# Editing a minibinder against a putative lumazine-binding protein

The target is a putative lumazine-binding protein from Actinomycetes, or possibly one domain of it: MQDSRLSHGSTADTIVTMSNHDTDDHPSSTRNGPVSEPEHGLGVAAGVDVPDAVLAPLVAYAAGHATGDPAHFHEAFLPTAHVEGLRDGRFVSWDLAAYCANFTGSPAADESSRRRRIEHVAVTGTVGTATMTLQHGPHTFTDVFLLVCDDGAWRIANKVYHRDRRGVTSAPSVTVT

The starting binder has 70 residues: MDEAERLYREAKEIIENPDEDSEEKMREVFHRASTPAQNKVKDRVKELIKEEGEDERFQKIFEDMFGDVN

Backbone model:
Amino acid sequence: MQDSRLSHGSTADTIVTMSNHDTDDHPSSTRNGPVSEPEHGLGVAAGVDVPDAVLAPLVAYAAGHATGDPAHFHEAFLPTAHVEGLRDGRFVSWDLAAYCANFTGSPAADESSRRRRIEHVAVTGTVGTATMTLQHGPHTFTDVFLLVCDDGAWRIANKVYHRDRRGVTSAPSVTVT
Amino acid sequence: MDEAERLYREAKEIIENPDEDSEEKMREVFHRASTPAQNKVKDRVKELIKEEGEDERFQKIFEDMFGDVN
Repeated sequence: MQDSRLSHGSTADTIVTMSNHDTDDHPSSTRNGPVSEPEHGLGVAAGVDVPDAVLAPLVAYAAGHATGDPAHFHEAFLPTAHVEGLRDGRFVSWDLAAYCANFTGSPAADESSRRRRIEHVAVTGTVGTATMTLQHGPHTFTDVFLLVCDDGAWRIANKVYHRDRRGVTSAPSVTVT
Repeated sequence: MDEAERLYREAKEIIENPDEDSEEKMREVFHRASTPAQNKVKDRVKELIKEEGEDERFQKIFEDMFGDVN
């Protein structure tokens, strides 16, 4: 959607290695496009420091979106999982079958412009939480995952999400008494 | 008549008899229905919207409710 124009407020996951390349009389700053495209449009924030096994269900989740093949979601989620959030101001809860029914087996038409980023992962023993941001079409999503390690395999036990319209993020605004 | 079929008939009537309140009516009908009922009929209603002139109000509601799945 927004091709070269990134929304403000994206976390800069900066590659600090500088290469000199000449521009006119100004400094050296090169603003290339991505150095290499992340697999499944999935990036990882610099502060995420967990074993690859913990990230595996999130990678499978991104593959499900990138391919449109629901087999990846069956790999990523526990069979008992639900996907829940507000759509059009109403709470929606999809079990895994209902969630997977939204996928056709082919990538979305705009997959090449879709981006996903693991923002945070925390693990305690056999459970964890993760946050991912996604730019899918005209929407930005914040996904929050509950993770469980079951018989040595990490899986998503539940996903809840918040959908922003046109790049507007709901600020945490609470009524304090 | 089960909930899903009732939902379809209400949505169909709104689509076939559009007026200035149609967007609000469609939101009300769908918001009060259960998620299983919505899922059973959403594709049938999307096809009806296409057949009845692709009213942008209904397209937007369905994109908000069911589109851009994360």

The binder's C-terminal tail, G67 to N70, lies in a pocket lined by the target's Y61, W94, Y99, F103, F141 and Y161, with D143 and K159 offering polar partners. Binder helices 2 and 4 meet the target's charged D88, R90 and R165, while helix 3 reaches its N102.

All structures and changes in binding described here come from computation, not experiment. Each variant is compared with the parent sequence, the best design up to that point.

## T35I/K42Q

With T35I/K42Q in helix 3, predicted affinity falls. In the parent sequence, T35 grazes the target strand around V92, and K42 hydrogen-bonds to the target's N102. The variant cannot be placed reliably, so its contacts are unknown and neither edit can be singled out.

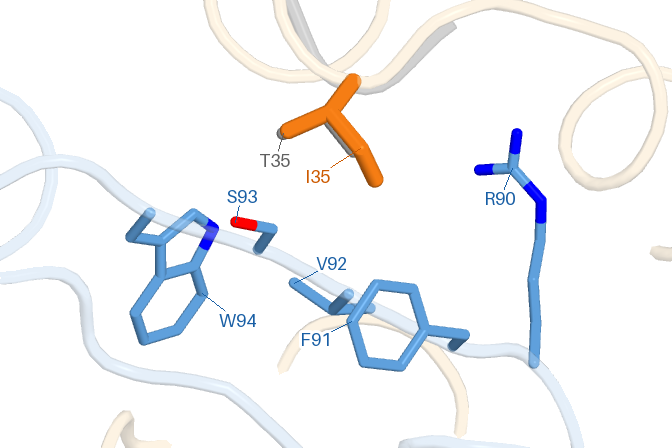
T35I overlaid on the earlier pose near target R90 to W94, with the old side chain gray, the new one orange and target residues blue. Each close-up shows one of several predicted models, with close polar atoms joined by dashes; the text follows the consensus of the predictions, so the two can differ.

## K60W

K60W, in helix 4, weakens predicted binding. K60 sits near the target's R165, so removing its positive charge might seem helpful. However, the tryptophan variant has no dependable pose, and the contacts do not explain the loss.

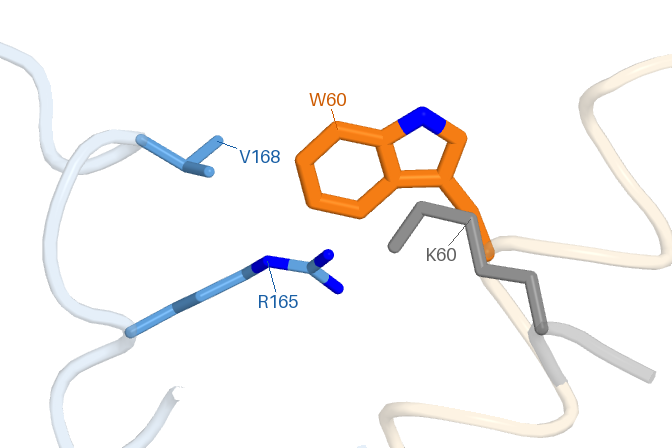
K60W with target R165 and V168.

## E63D/D64W

E63D/D64W makes a poorer predicted binder. In helix 4, E63 only brushes the target, whereas D64 forms a salt bridge with target R165, despite lying near the like-charged D88. Tryptophan cannot keep that bridge, a plausible cost, but the pose is uncertain and the edits are not separated.

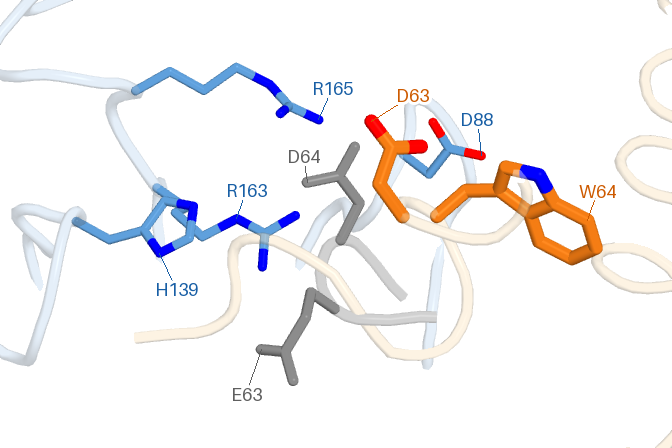
E63D/D64W overlaid on the earlier pose near target D88, H139, R163 and R165.

## D68L

Predicted affinity is lower with D68L in the tail. The aspartate hydrogen-bonds to target H139 and rests against that ring and F141. Leucine could in principle suit aromatic neighbors, but no reliable pose emerges to show how it would fit.

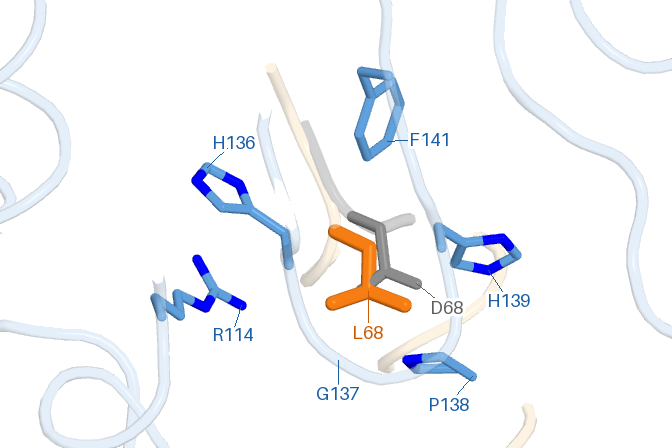
D68L with target R114, H136, P138, H139 and F141.

## T35Q/N39V

T35Q/N39V is expected to enhance affinity. Both original helix 3 residues make only glancing contact. Q35 reaches farther, hydrogen-bonding to the target backbone at F91 and S93 and touching V92, while V39 settles against target W94 and A98. A polar amide suits exposed backbone and valine suits a nonpolar patch, so either may contribute. This becomes the parent sequence.

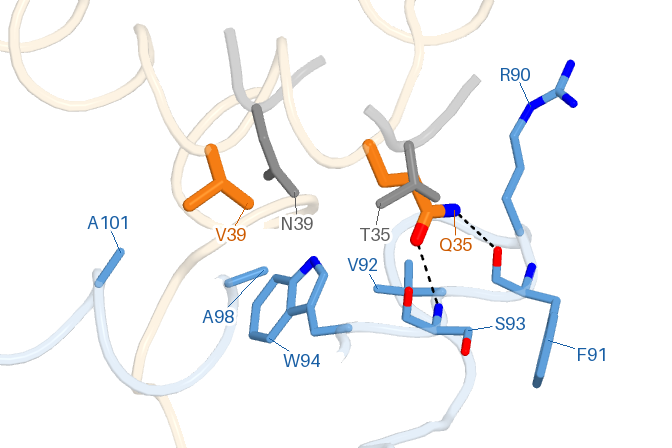
T35Q/N39V with target F91 to W94, A98 and A101.

## E54N

With E54N, in the loop before helix 4, predicted binding is stronger. Neither residue holds a steady contact with the target, so the effect appears indirect. The binder shifts: its R27 loses a salt bridge to target D88, its K42 meets target A101, and its K46 hydrogen-bonds to the target backbone at A101 and F103. The edit is kept.

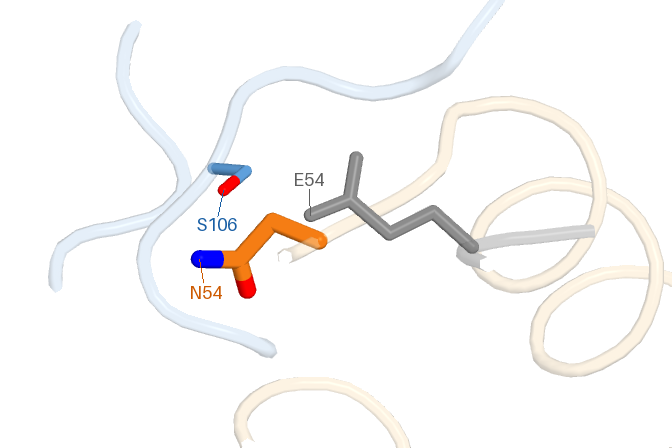
E54N near target S106, with the old binder overlaid on the new pose.

## H31Q/K50V/Q59M

H31Q/K50V/Q59M lowers predicted affinity. In helix 2, H31 touches and hydrogen-bonds to target R90, and Q31 does neither. In helix 4, M59 still touches target T104 but loses the glutamine's hydrogen bond to it. Position 50 stays clear of the target. Either lost polar contact could matter.

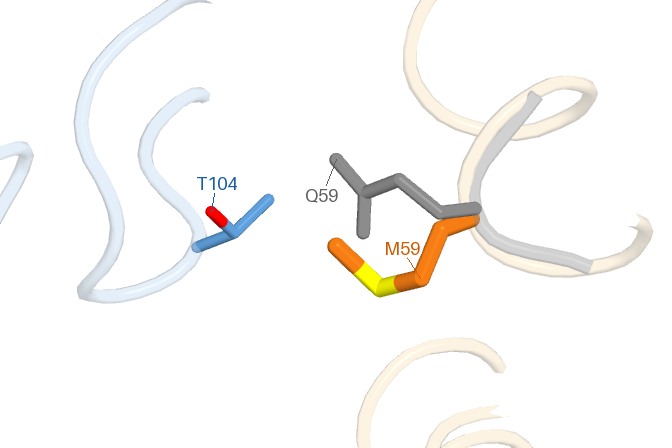
Q59M near target T104, with the old binder overlaid on the new pose.

## H31W/F62M/E63D

For H31W/F62M/E63D, predicted binding is weaker. W31 spreads across target D88, R90 and V92, and D63 leaves target A108 and A109 for a salt bridge with R165. Meanwhile M62 loses the phenylalanine's contact with target N102 and T104, and the shifted binder gives up helix 3 contacts at target A98 and A101. The gains apparently fail to repay those losses.

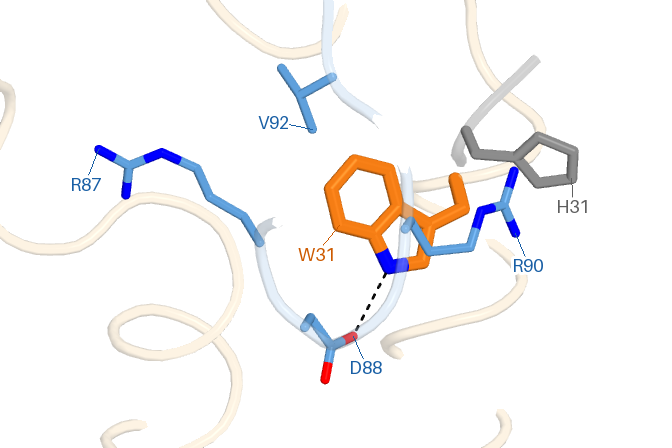
H31W near target R87, D88, R90 and V92, with the old binder overlaid on the new pose.

## Q59I

Q59I is expected to reduce affinity. The glutamine's hydrogen bond to target T104 disappears, and isoleucine finds no steady partner. The binder also moves back toward target D88, withdrawing helix 3 from target A101. In this parent sequence, Q59 may help hold the pose.

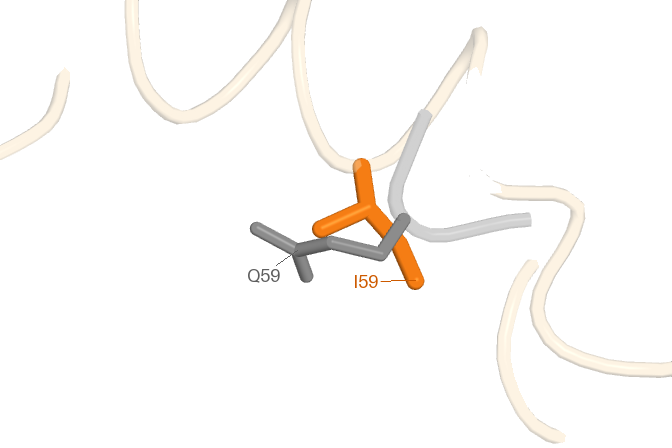
Q59I with the old binder overlaid on the new pose and no target residue close enough to draw.

## I15L

Predicted affinity rises with I15L. This helix 1 position has no steady target contact before or after, although the binder's Q59 now touches target A108. Leucine generally favors helices more than isoleucine does, but the contacts establish no cause. The edit is carried forward.

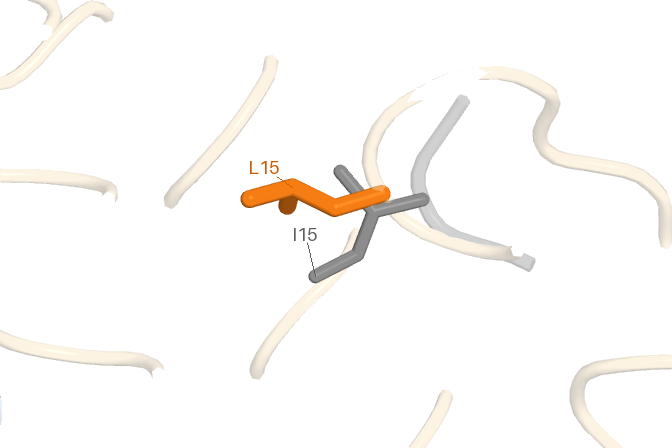
I15L, with no target residue close enough to draw.

## H31L/K46Y/N70I

H31L/K46Y/N70I is a far poorer predicted binder. The edits disturb separate regions: H31 lies against target R90, K46 bonds to the target backbone at A101 and F103, and N70 sits in the pocket, hydrogen-bonded to target Y99, D143 and K159. Without a trustworthy pose, the loss cannot be divided among them.

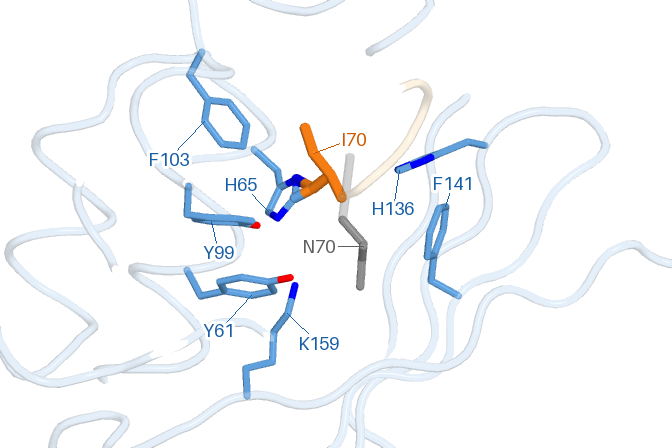
N70I with target Y61, H65, Y99, F103, H136, F141 and K159.

## D68V

With D68V, predicted affinity is higher. Valine gives up the aspartate's hydrogen bond to target H139, keeps the backbone bond to target R87, and nestles among target H136, H139 and F141. The binder's E63 also gains a salt bridge to target R114.

A compact nonpolar side chain seems to suit these rings. Leucine may have been too long, though it was tried in a different parent sequence. D68V is retained.

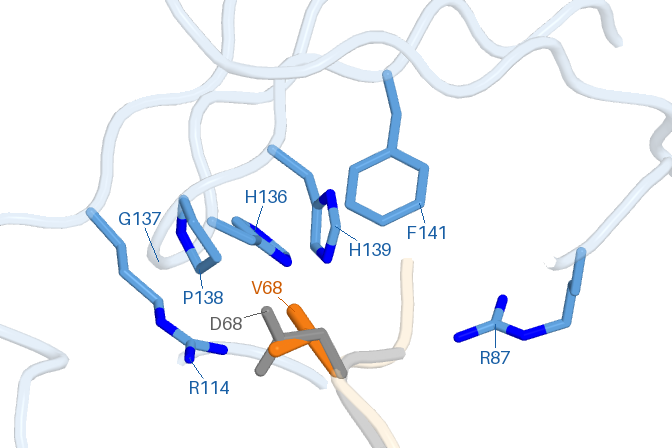
D68V with target R87, R114, H136, H139 and F141.

## E28K/H31E/N54Y

E28K/H31E/N54Y sharply reduces predicted affinity. In the parent sequence, E28 has no steady target contact, H31 skims target R90, and N54 lies loosely by target T104 and S106. The variant's placement is unreliable, and such light contacts do not explain so large a drop.

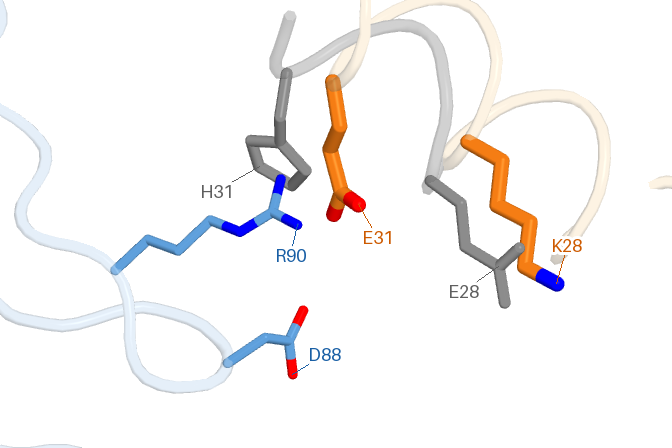
E28K/H31E overlaid on the earlier pose near target D88 and R90.

## D43L/K46A/Q59I

D43L/K46A/Q59I gives a better predicted binder. In helix 3, L43 rests on target A101, which the aspartate hardly reached. A46 surrenders the lysine's bonds to the target backbone but still touches T104. I59 trades a hydrogen bond to target T104 for contact with S106 and A108, and the binder's N54 gains a hydrogen bond to target S106.

Nonpolar side chains plausibly fit this stretch of small target residues. Q59I alone lowered predicted affinity earlier, so its effect may depend on its neighbors. All three edits enter the parent sequence.

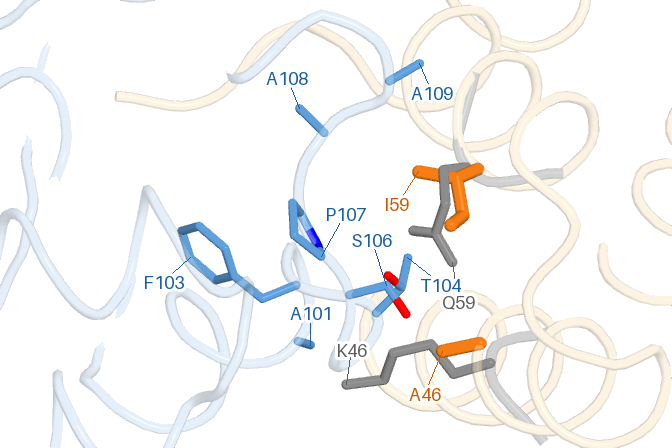
K46A/Q59I with target A101, F103, T104, S106 and A108.

## E56W

E56W leaves predicted affinity about the same. In helix 4, E56 leans on target A109, while the much larger tryptophan only grazes it. The added bulk seems to find nothing to fill, and E56 stays.

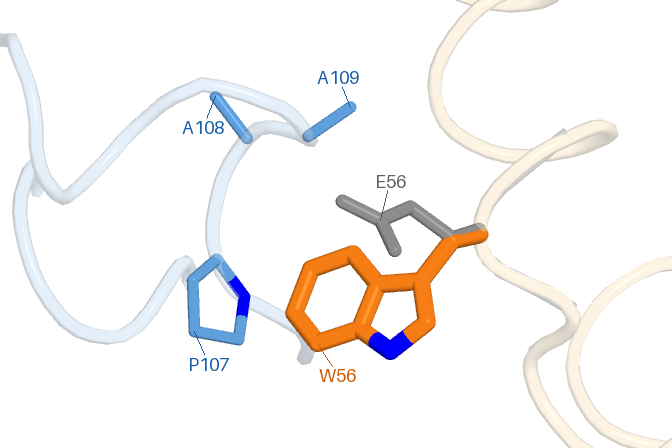
E56W with target P107, A108 and A109.

## N70V

Predicted binding weakens with N70V. The terminal asparagine hydrogen-bonds to target Y61, Y99 and K159 through its backbone, and to target R87 and D143 through its side chain. Valine loses these bonds and lies instead against target H65, W94, Y99 and F103, with a backbone bond to H136. Its branched, nonpolar side chain may draw the chain end away from its polar partners.

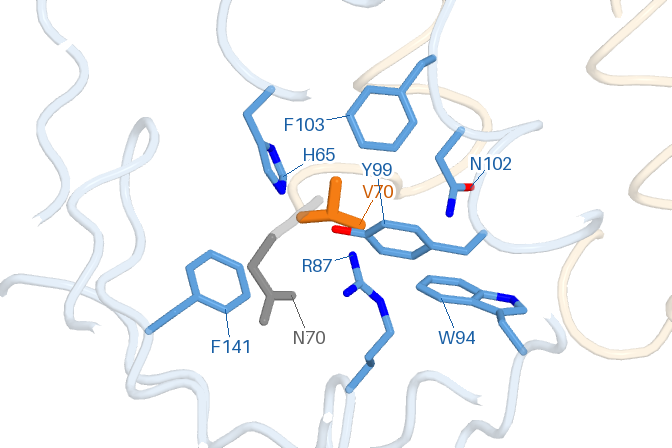
N70V with target H65, R87, W94, Y99, F103 and F141.

## V69I

V69I makes no clear difference to predicted binding. Both residues sit against target W94, Y99, N102 and F103 and make a backbone hydrogen bond to H136. The pocket appears to tolerate the extra carbon without rewarding it, so V69 remains.

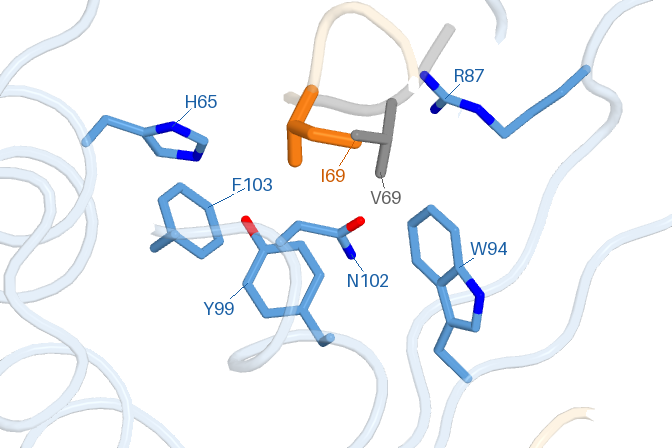
V69I with target W94, Y99, N102 and F103.

## N70G

With N70G, predicted affinity is essentially unchanged. Glycine loses the side-chain bonds to target R87 and D143 and the contact with F141 and Y161, yet keeps the backbone bonds to Y61, Y99 and K159. Since valine lost those, the placement of the terminal backbone seems to matter more than the asparagine side chain. The parent sequence keeps N70.

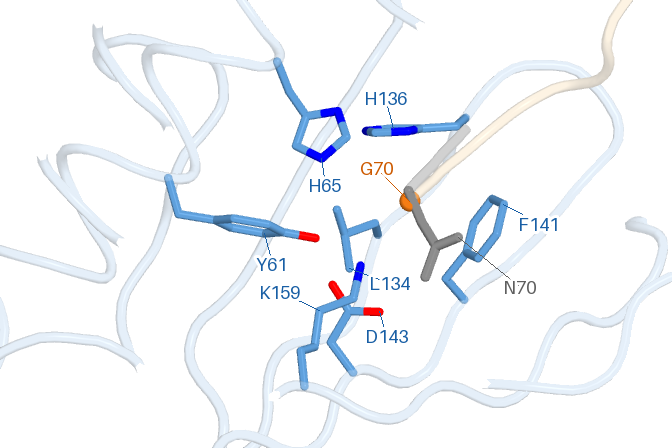
N70G with target Y61, H65, F141, D143 and K159.

## The resulting design

The best design carries I15L/T35Q/N39V/D43L/K46A/E54N/Q59I/D68V. Its predicted binding is far stronger than that of the starting binder, and its interface is modelled with confidence.

Its sequence is: MDEAERLYREAKEILENPDEDSEEKMREVFHRASQPAQVKVKLRVAELIKEEGNDERFIKIFEDMFGVVN

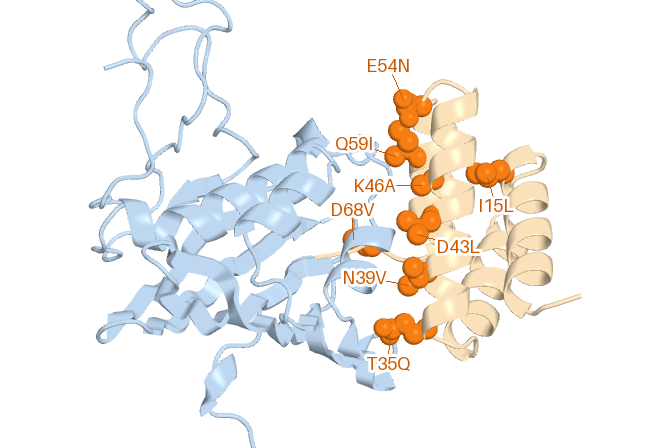
The whole final complex, with the target pale blue, the binder pale orange and side chains that differ from the start as orange spheres.

## What this target wants from a binder

The predictions favor a tail seated in the target's aromatic pocket. Binder position 68 suits valine against the target's histidines and F141, and position 69 takes valine or isoleucine. At position 70, asparagine or glycine lets the backbone reach target Y61, Y99 and K159.

Along helix 3, the favored combination is polar Q35 against the target's strand backbone, nonpolar V39 and L43 over target A98 and A101, small A46 by target T104, and K42 bonded to target N102. The binder's N54, I59 and F62 cover the target from N102 to A108, and its E63 pairs with target R114. Several of these residues arrived together or were never edited alone, so their individual worth is uncertain. Away from the interface, leucine is preferred at position 15.

The predictions argue against valine at 70 and, at least in the starting design, leucine at 68 and tryptophan at 60. Every variant replacing H31 also has lower predicted affinity, though always alongside other edits. Shifts that draw the binder toward target D88 at the expense of its hold on A101 are likewise disfavored.